# A helical minibinder against a bacterial DUF669 domain-containing protein

The starting design is a 92-residue minibinder with three helices and an acidic tail. Its target is a bacterial DUF669 domain-containing protein, possibly a single domain of it.

Target sequence: MKGIVNMANVQEQGSYVLPPEGVYEVEIVEVVDKTSFNGDPLISIKLMITEGEYQNKAWIWDNILIPSSNSSAAKILGRTKHFLHCIGEPYEGQEVEWDSNNWIYKPCRIRIAHEAPNEYHKRAKVVISEYILNEEQQSPEEGPF

Starting design: SEEFNSPEDKELERLIKEFFNEMKHTLRIDNELEDVVEEFDIFLKKKGISLSKFSLSKVKKMIMKLAREAIERKQRRNENGEEDDDDLLDDQ

Structure prediction before any mutation:
């Protein structure tokens, strides 16, 4: 069978779109409970861009580690504390109760960076360089019960 | 104490330590246990060793134990300002 079809002004089907570096509004759309190789809770999350040109065209995976006090790196625990703050979850005190089931559909703002190709990965890699606190997250009505 | 005293346990410990040293610039403390076990399996295959030689439960337990010890060594080093050539989980 042979034929002719008009392809003028037809947009070719796209693949995953790599978002440029910058600040994005996102929403947690998937949460998976895992274990780190040192035995701590490791929560894998998928964040979808919710506003702008890349809305619903790009996603970013991140891992949120909950280190135990006996094995914690202060830098990692500080990042997790900031993440919880940014998504409006409990983040302060000696006994912070957390529940990863509460994280799904929480919005937040993030900065995306690209890691250049190197000997460990041959293609640019998207990472979250920063979770950004939204001033509106200080509203009392958004606190957990 | 842990019951990792058999000759097979001592060989497994040595293999995991060698694996950690090979991967010291790649492993991060937020890596998933199951992914690290898969990488360890690849490492063993290069040496002609089957992961099935060992109990999977024991492999996971020993990986977690040795990883915790490495993190504790890094923490002590940072508090004392000491350098250590064994930089497992270093963020550089």
């Amino acid at each position: 069978m042979k034929g002719i079809v008009n392809m003028a002004n037809v947009q070719e089907q796209g693949s995953y779109v790599l978002p440029p570096e910058g600040v994005y509004e996102v929403e947690i759309v998937e949460v998976v409970d895992k274990t780190s190789f040192n035995g701590d809770p490791l929560i894998s999350i998928k964040l979808m861009i919710t506003e702008g040109e890349y809305q619903n065209k790009a996603w970013i995976w991140d891992n949120i580690l909950i280190p135990s006090s006996n094995s914690s790196a202060a830098k990692i625990l500080g990042r997790t504390k900031h993440f919880l703050h940014c998504i409006g979850e409990p983040y302060e005190g000696q006994e912070v109760e957390w529940d990863s089931n509460n994280w799904i559909y929480k919005p937040c703002r993030i900065r995306i960076a690209h890691e250049a190709p190197n000997e460990y990965h041959k293609r640019a890699k998207v990472v979250i360089s920063e979770y950004i606190l939204n001033e509106e997250q200080q509203s009392p009505e958004e606190g957990p019960f | 104490s842990e019951e990792f005293n058999s000759p097979e346990d001592k060989e497994l410990e040595r293999l995991i330590k060698e694996f950690f040293n090979e991967m010291k610039h790649t492993l991060r403390i937020d890596n998933e246990l199951e992914d690290v076990v898969e990488e360890f399996d690849i490492f063993l295959k290069k040496k002609g060793i089957s992961l099935s030689k060992f109990s999977l439960s024991k492999v996971k337990k020993m990986i977690m134990k040795l990883a915790r010890e490495a993190i504790e060594r890094k923490q002590r080093r940072n508090e004392n300002g000491e350098e250590d050539d064994d930089d497992l989980l270093d963020d550089q």

The binder gathers around target loop residue F37, touching it with F20, L27, N31, L33, V36, I63, A67 and L89. The backbones of binder N31 and L33 hydrogen-bond to those of target F37 and T35. Alongside, binder helix 3 lies against target N38, and binder I29 reaches target L65 and I76. All complexes here are modeled, and every binding outcome is a prediction drawn from them, not a measurement.

Each variant is compared with the parent, meaning the best design so far.

## The loop after helix 1

The first variant carries L27N and I29Y, both in the loop between helices 1 and 2, and is predicted to impair binding severely. In the parent, L27 rests on target F37, and I29 on target L65 and I76. The variant has no reliable placement on the target, so its contacts cannot be read. A polar amide and a bulky ring may suit these nonpolar surfaces poorly, but either edit could be responsible.

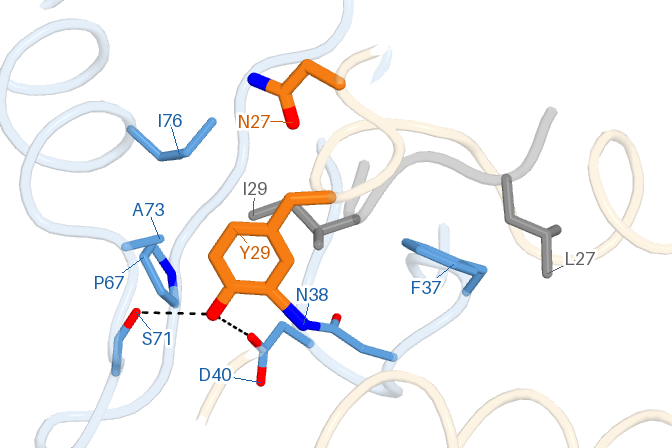
Binder edits L27N and I29Y near target F37, N38 and I76, with old side chains gray, new ones orange and target residues blue. Only one of the repeated predictions is pictured each time, with dashes for its possible hydrogen bonds; only those that persist from model to model count as bonds in the text.

R28K in the same loop, with N78R in helix 3, is expected to leave binding about the same. Arginine and lysine at 28 both only graze target F37, and neither residue at 78 holds a lasting contact. That fits a charge-preserving swap at the rim and a change outside the interface. The starting design remains the parent.

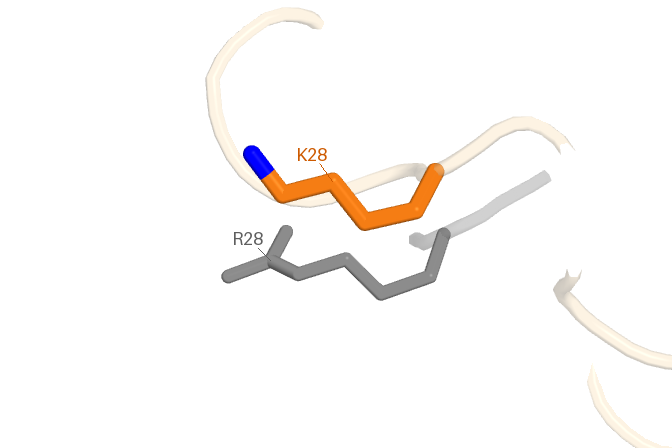
Binder edit R28K, with no target residue close enough to draw.

Combining M23K in helix 1 with I29P in the loop is predicted to improve binding. Neither residue at 23 engages the target steadily. P29 keeps the contact with target I76 but gives up L65, while binder T26 newly meets target Y120. Proline may steady the loop while still offering a nonpolar face, though the credit cannot be divided between the edits. Both are carried forward.

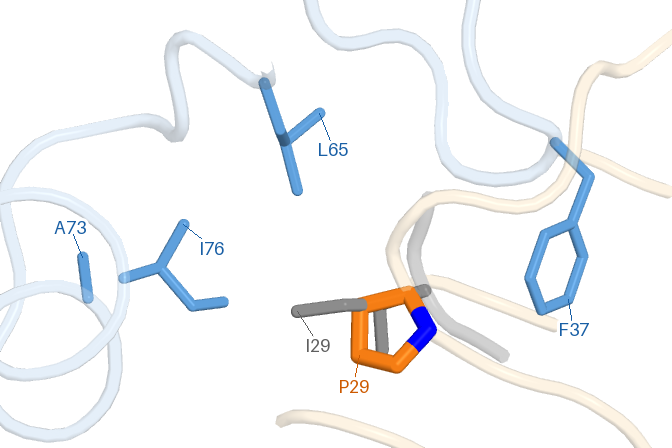
Binder edit I29P near target F37, L65 and I76.

## The helices around target F37 and N38

R68I and I71L, both in helix 3, are expected to hurt badly. The parent's R68 hydrogen-bonds to the target's N38 backbone and to S68, and forms a salt bridge with target D40. Binder I71 leans on N38. Isoleucine at 68 can supply none of those polar interactions, a plausible reason why the variant finds no dependable pose, although I71L may contribute.

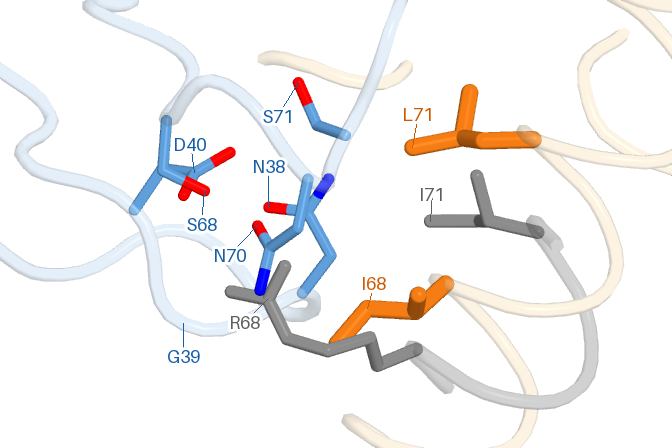
Binder edits R68I and I71L near target N38, D40 and S68.

A large loss in binding is also predicted for L33V and V36T in helix 2 together with I63L in helix 3. All three original side chains touch target F37, and L33 also pairs its backbone with target T35. No convincing complex emerges. Shortening one side chain, making another polar and rebranching the third may spoil the fit around the ring.

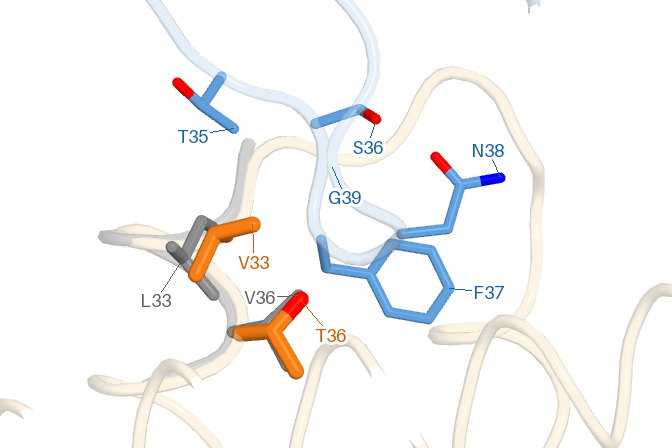
Binder edits L33V and V36T, laid onto the parent's pose near target T35 and F37.

T26I at the end of helix 1, paired with Q75K in helix 3, is predicted to impair binding sharply. In the parent, T26 touches target Y120, and Q75 sits against target N70 and hydrogen-bonds to it. Both edits replace neutral polar groups, one with hydrocarbon and one with a charge. The variant's placement is too uncertain to show which matters.

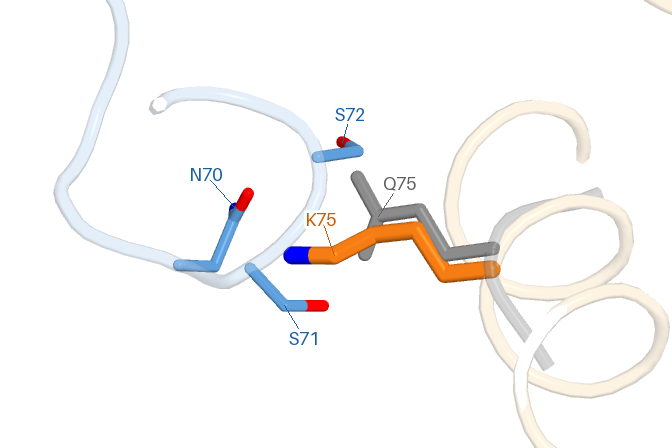
Binder edit Q75K, laid onto the parent's pose near target N70, S71 and S72.

With L33Y in helix 2 and A67L in helix 3, binding is expected to suffer greatly. Both parent residues border target F37, and A67 also meets N38. Each replacement is larger, so crowding is a reasonable inference, but there is no trustworthy pose to confirm it.

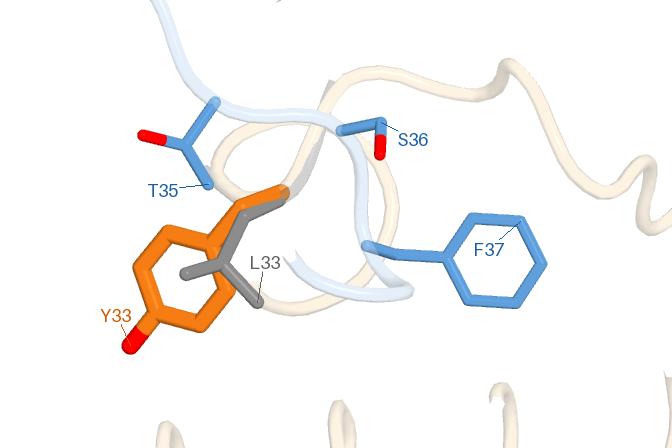
Binder edit L33Y, laid onto the parent's pose near target T35, S36 and F37.

The loop edit P29D, made with L33M in helix 2, is predicted to impair binding heavily. Proline's contact with target I76 and leucine's with F37 are both nonpolar. Aspartate brings a charge to the first, and methionine a more flexible chain to the second. Either might explain why the variant does not settle on the target.

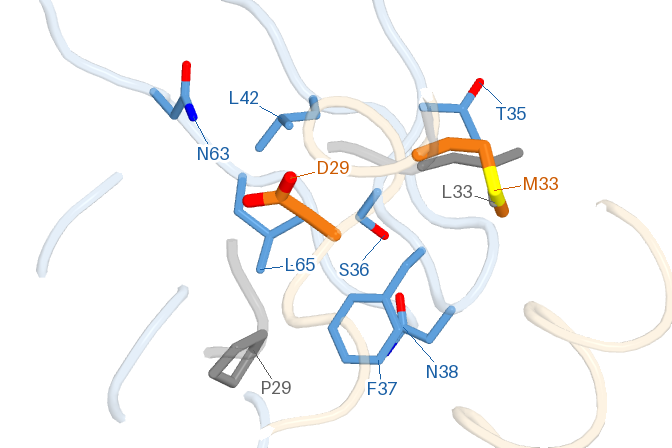
Binder edits P29D and L33M, laid onto the parent's pose near target T35, F37 and L65.

L27S in the loop and I71T in helix 3 are expected to hurt considerably. S27 loses leucine's contact with target F37, and T71 only skims target N38 and S72, where isoleucine rested firmly on N38. Binder F20 also leaves F37, and binder D30 leaves target L65. The smaller, polar side chains appear to loosen the interface beyond their own positions.

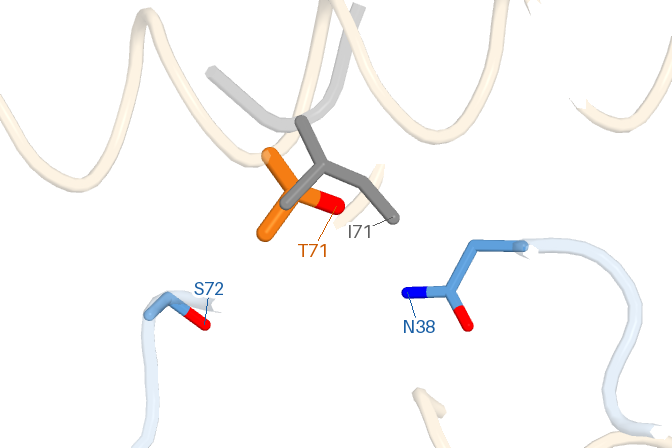
Binder edit I71T near target N38 and S72.

## The connecting loop and its neighbors

D30M in the loop, with L88H in the tail, is predicted to impair binding. M30 extends aspartate's contact with target L65 to L42 and N63, but H88 loses leucine's hold on target F37. The lost nonpolar cover on F37 may outweigh the added packing, or methionine may itself suit the loop poorly.

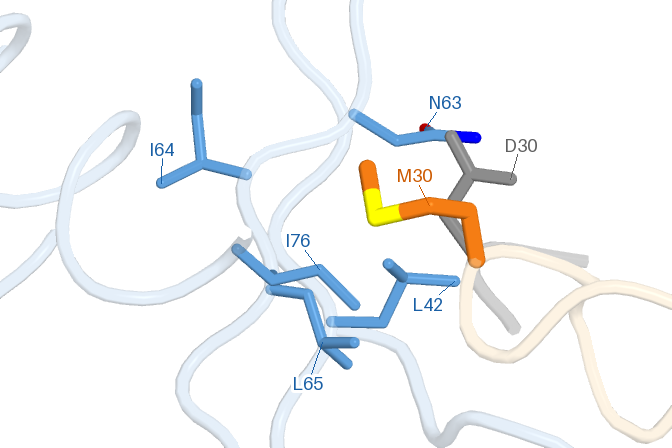
Binder edit D30M near target L42, N63 and L65.

The variant with P29A in the loop and E79Y in helix 3 is expected to hurt binding. Where proline sits against target I76, alanine only brushes it and the nearby S36, F37 and L65. Binder D30 also slips off L65. Position 79 has no stable contact before or after, so a looser loop is the likelier explanation, though P29A is not tested alone.

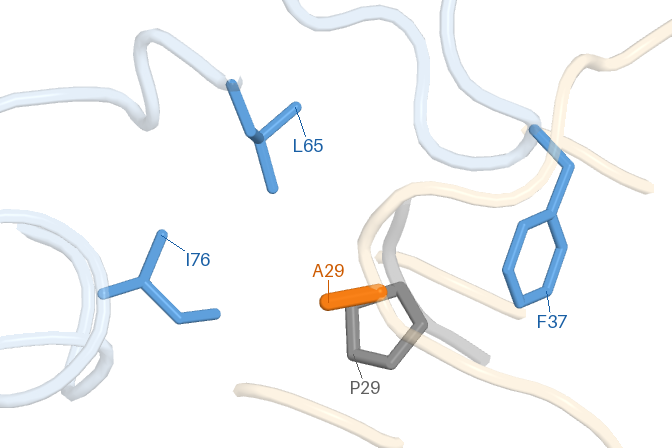
Binder edit P29A near target F37, L65 and I76.

Three adjacent loop edits, D30W, N31M and E32F, are together predicted to impair binding. W30 touches target I76 instead of L65, and M31 keeps the backbone bond and packing with target F37. F32 stays against target K34 and L42 and adds N63, but cannot form glutamate's salt bridge with K34. Binder D91 gains target I76, while binder T26 loses Y120. The bulkier loop seems to shift the fit without tightening it.

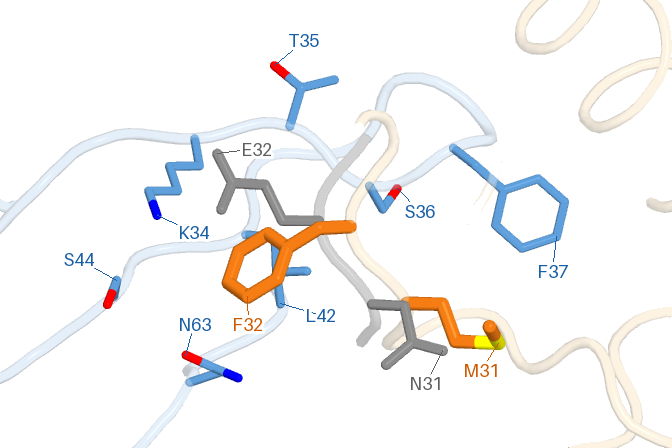
Binder edits N31M and E32F near target K34, F37, L42 and N63.

A steep drop in binding is predicted for F20A in helix 1 with L33V in helix 2. Both edits trim side chains that touch target F37, probably leaving a gap around the ring, and no reliable pose results. Every variant that changes L33 fares very poorly, but each also carries another edit. The parent is still the M23K, I29P design.

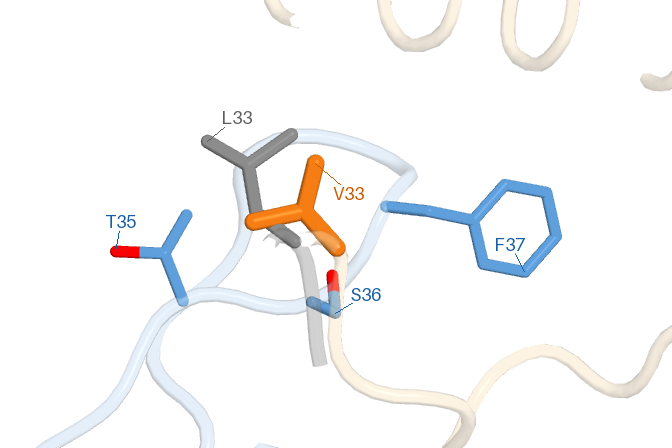
Binder edit L33V near target T35, S36 and F37.

## Helix 2 and the strand edge

R28K in the loop, now paired with E39M in helix 2, is predicted to improve binding greatly. K28, like arginine, only grazes target F37. E39 has no lasting contact, whereas M39 lies against target Y120. Binder K23 now forms a salt bridge with target E119 and a hydrogen bond to Y120. These gains come despite binder T26, L27 and D30 releasing target Y120, F37 and L65 respectively, and D30 approaching the like-charged target D62.

R28K made little difference in its earlier pairing, which points to E39M without isolating it. Methionine suits an aromatic face, and it removes a negative charge that may have disfavored the approach to E119. Both edits enter the parent.

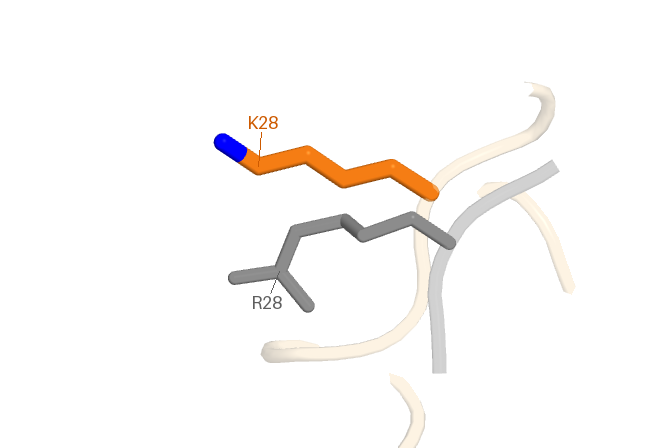
Binder edit R28K, with no target residue near enough to be shown.

N31H and E32A in the loop, with L88F in the tail, are expected to help. H31 preserves the backbone bond and packing with target F37, and F88 touches that ring as leucine did. A32 gives up glutamate's salt bridge with target K34 and its packing on K34 and L42, leaving only light contact. The contacts do not explain the gain, although histidine and phenylalanine could offer F37 favorable ring interactions. All three edits are kept.

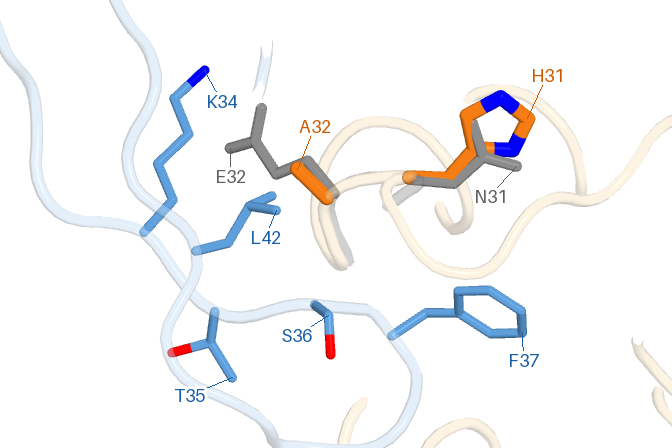
Binder edits N31H and E32A near target K34, T35, F37 and L42.

H31T and A32L in the loop, with A67G in helix 3, are predicted to impair binding. T31 retains the contacts with target F37, and L32 fills out against target K34, L42 and N63. G67, however, barely reaches target F37 and N38, which alanine sits against. Elsewhere, binder K23 settles on target Y120, binder L27 returns to F37, and binder E34 forms a salt bridge with target K34. Losing alanine's methyl group and helix preference may outweigh these additions, but the loop edits could share the cost. The parent stands.

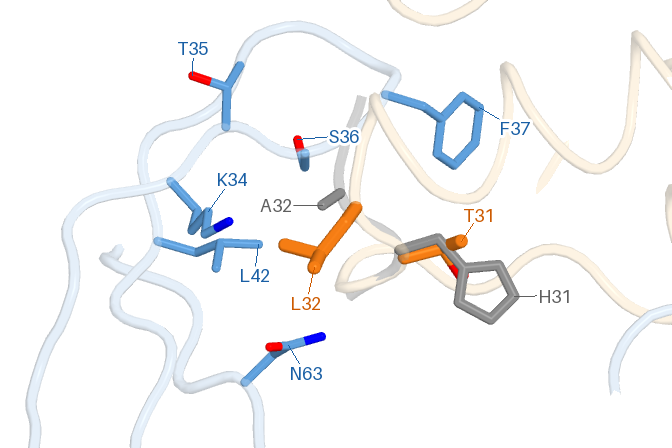
Binder edits H31T and A32L near target K34, F37, L42 and N63.

## What the target wants

The best design carries M23K, R28K, I29P, N31H, E32A, E39M and L88F. It is predicted to bind far better than the start, with a confidently modeled interface.

Final design: SEEFNSPEDKELERLIKEFFNEKKHTLKPDHALEDVVEMFDIFLKKKGISLSKFSLSKVKKMIMKLAREAIERKQRRNENGEEDDDDFLDDQ

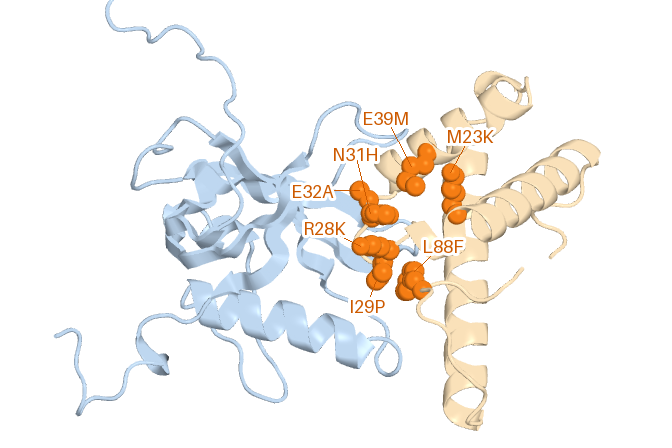
The final complex, with the target pale blue, the binder pale orange and side chains that differ from the start as orange spheres.

The predictions favor a close-fitting, largely nonpolar enclosure for target F37, built from binder F20, H31, L33, V36, I63, A67, F88 and L89. Backbone hydrogen bonds from binder positions 31 and 33 anchor it to target F37 and T35. The bond at 31 tolerates several side chains, while the models support keeping leucine at 33 and alanine at 67.

Around this center, they favor binder R68 for the target's N38 backbone and D40, binder I71 against N38, and a compact proline at 29 against target I76. Target Y120 is best served by nonpolar side chains, binder M39 and I42, with binder K23 and K46 meeting the charge of target E119. The salt bridge from binder position 32 appears dispensable.

Since edits come in groups, the cautions apply to combinations. The predictions disfavor shrinking or adding polarity to the nonpolar residues around F37, enlarging positions 33 and 67 together, replacing R68 along with I71, and loading positions 30 to 32 with bulky hydrophobic groups. Extra contacts along that loop do not by themselves mean stronger predicted binding.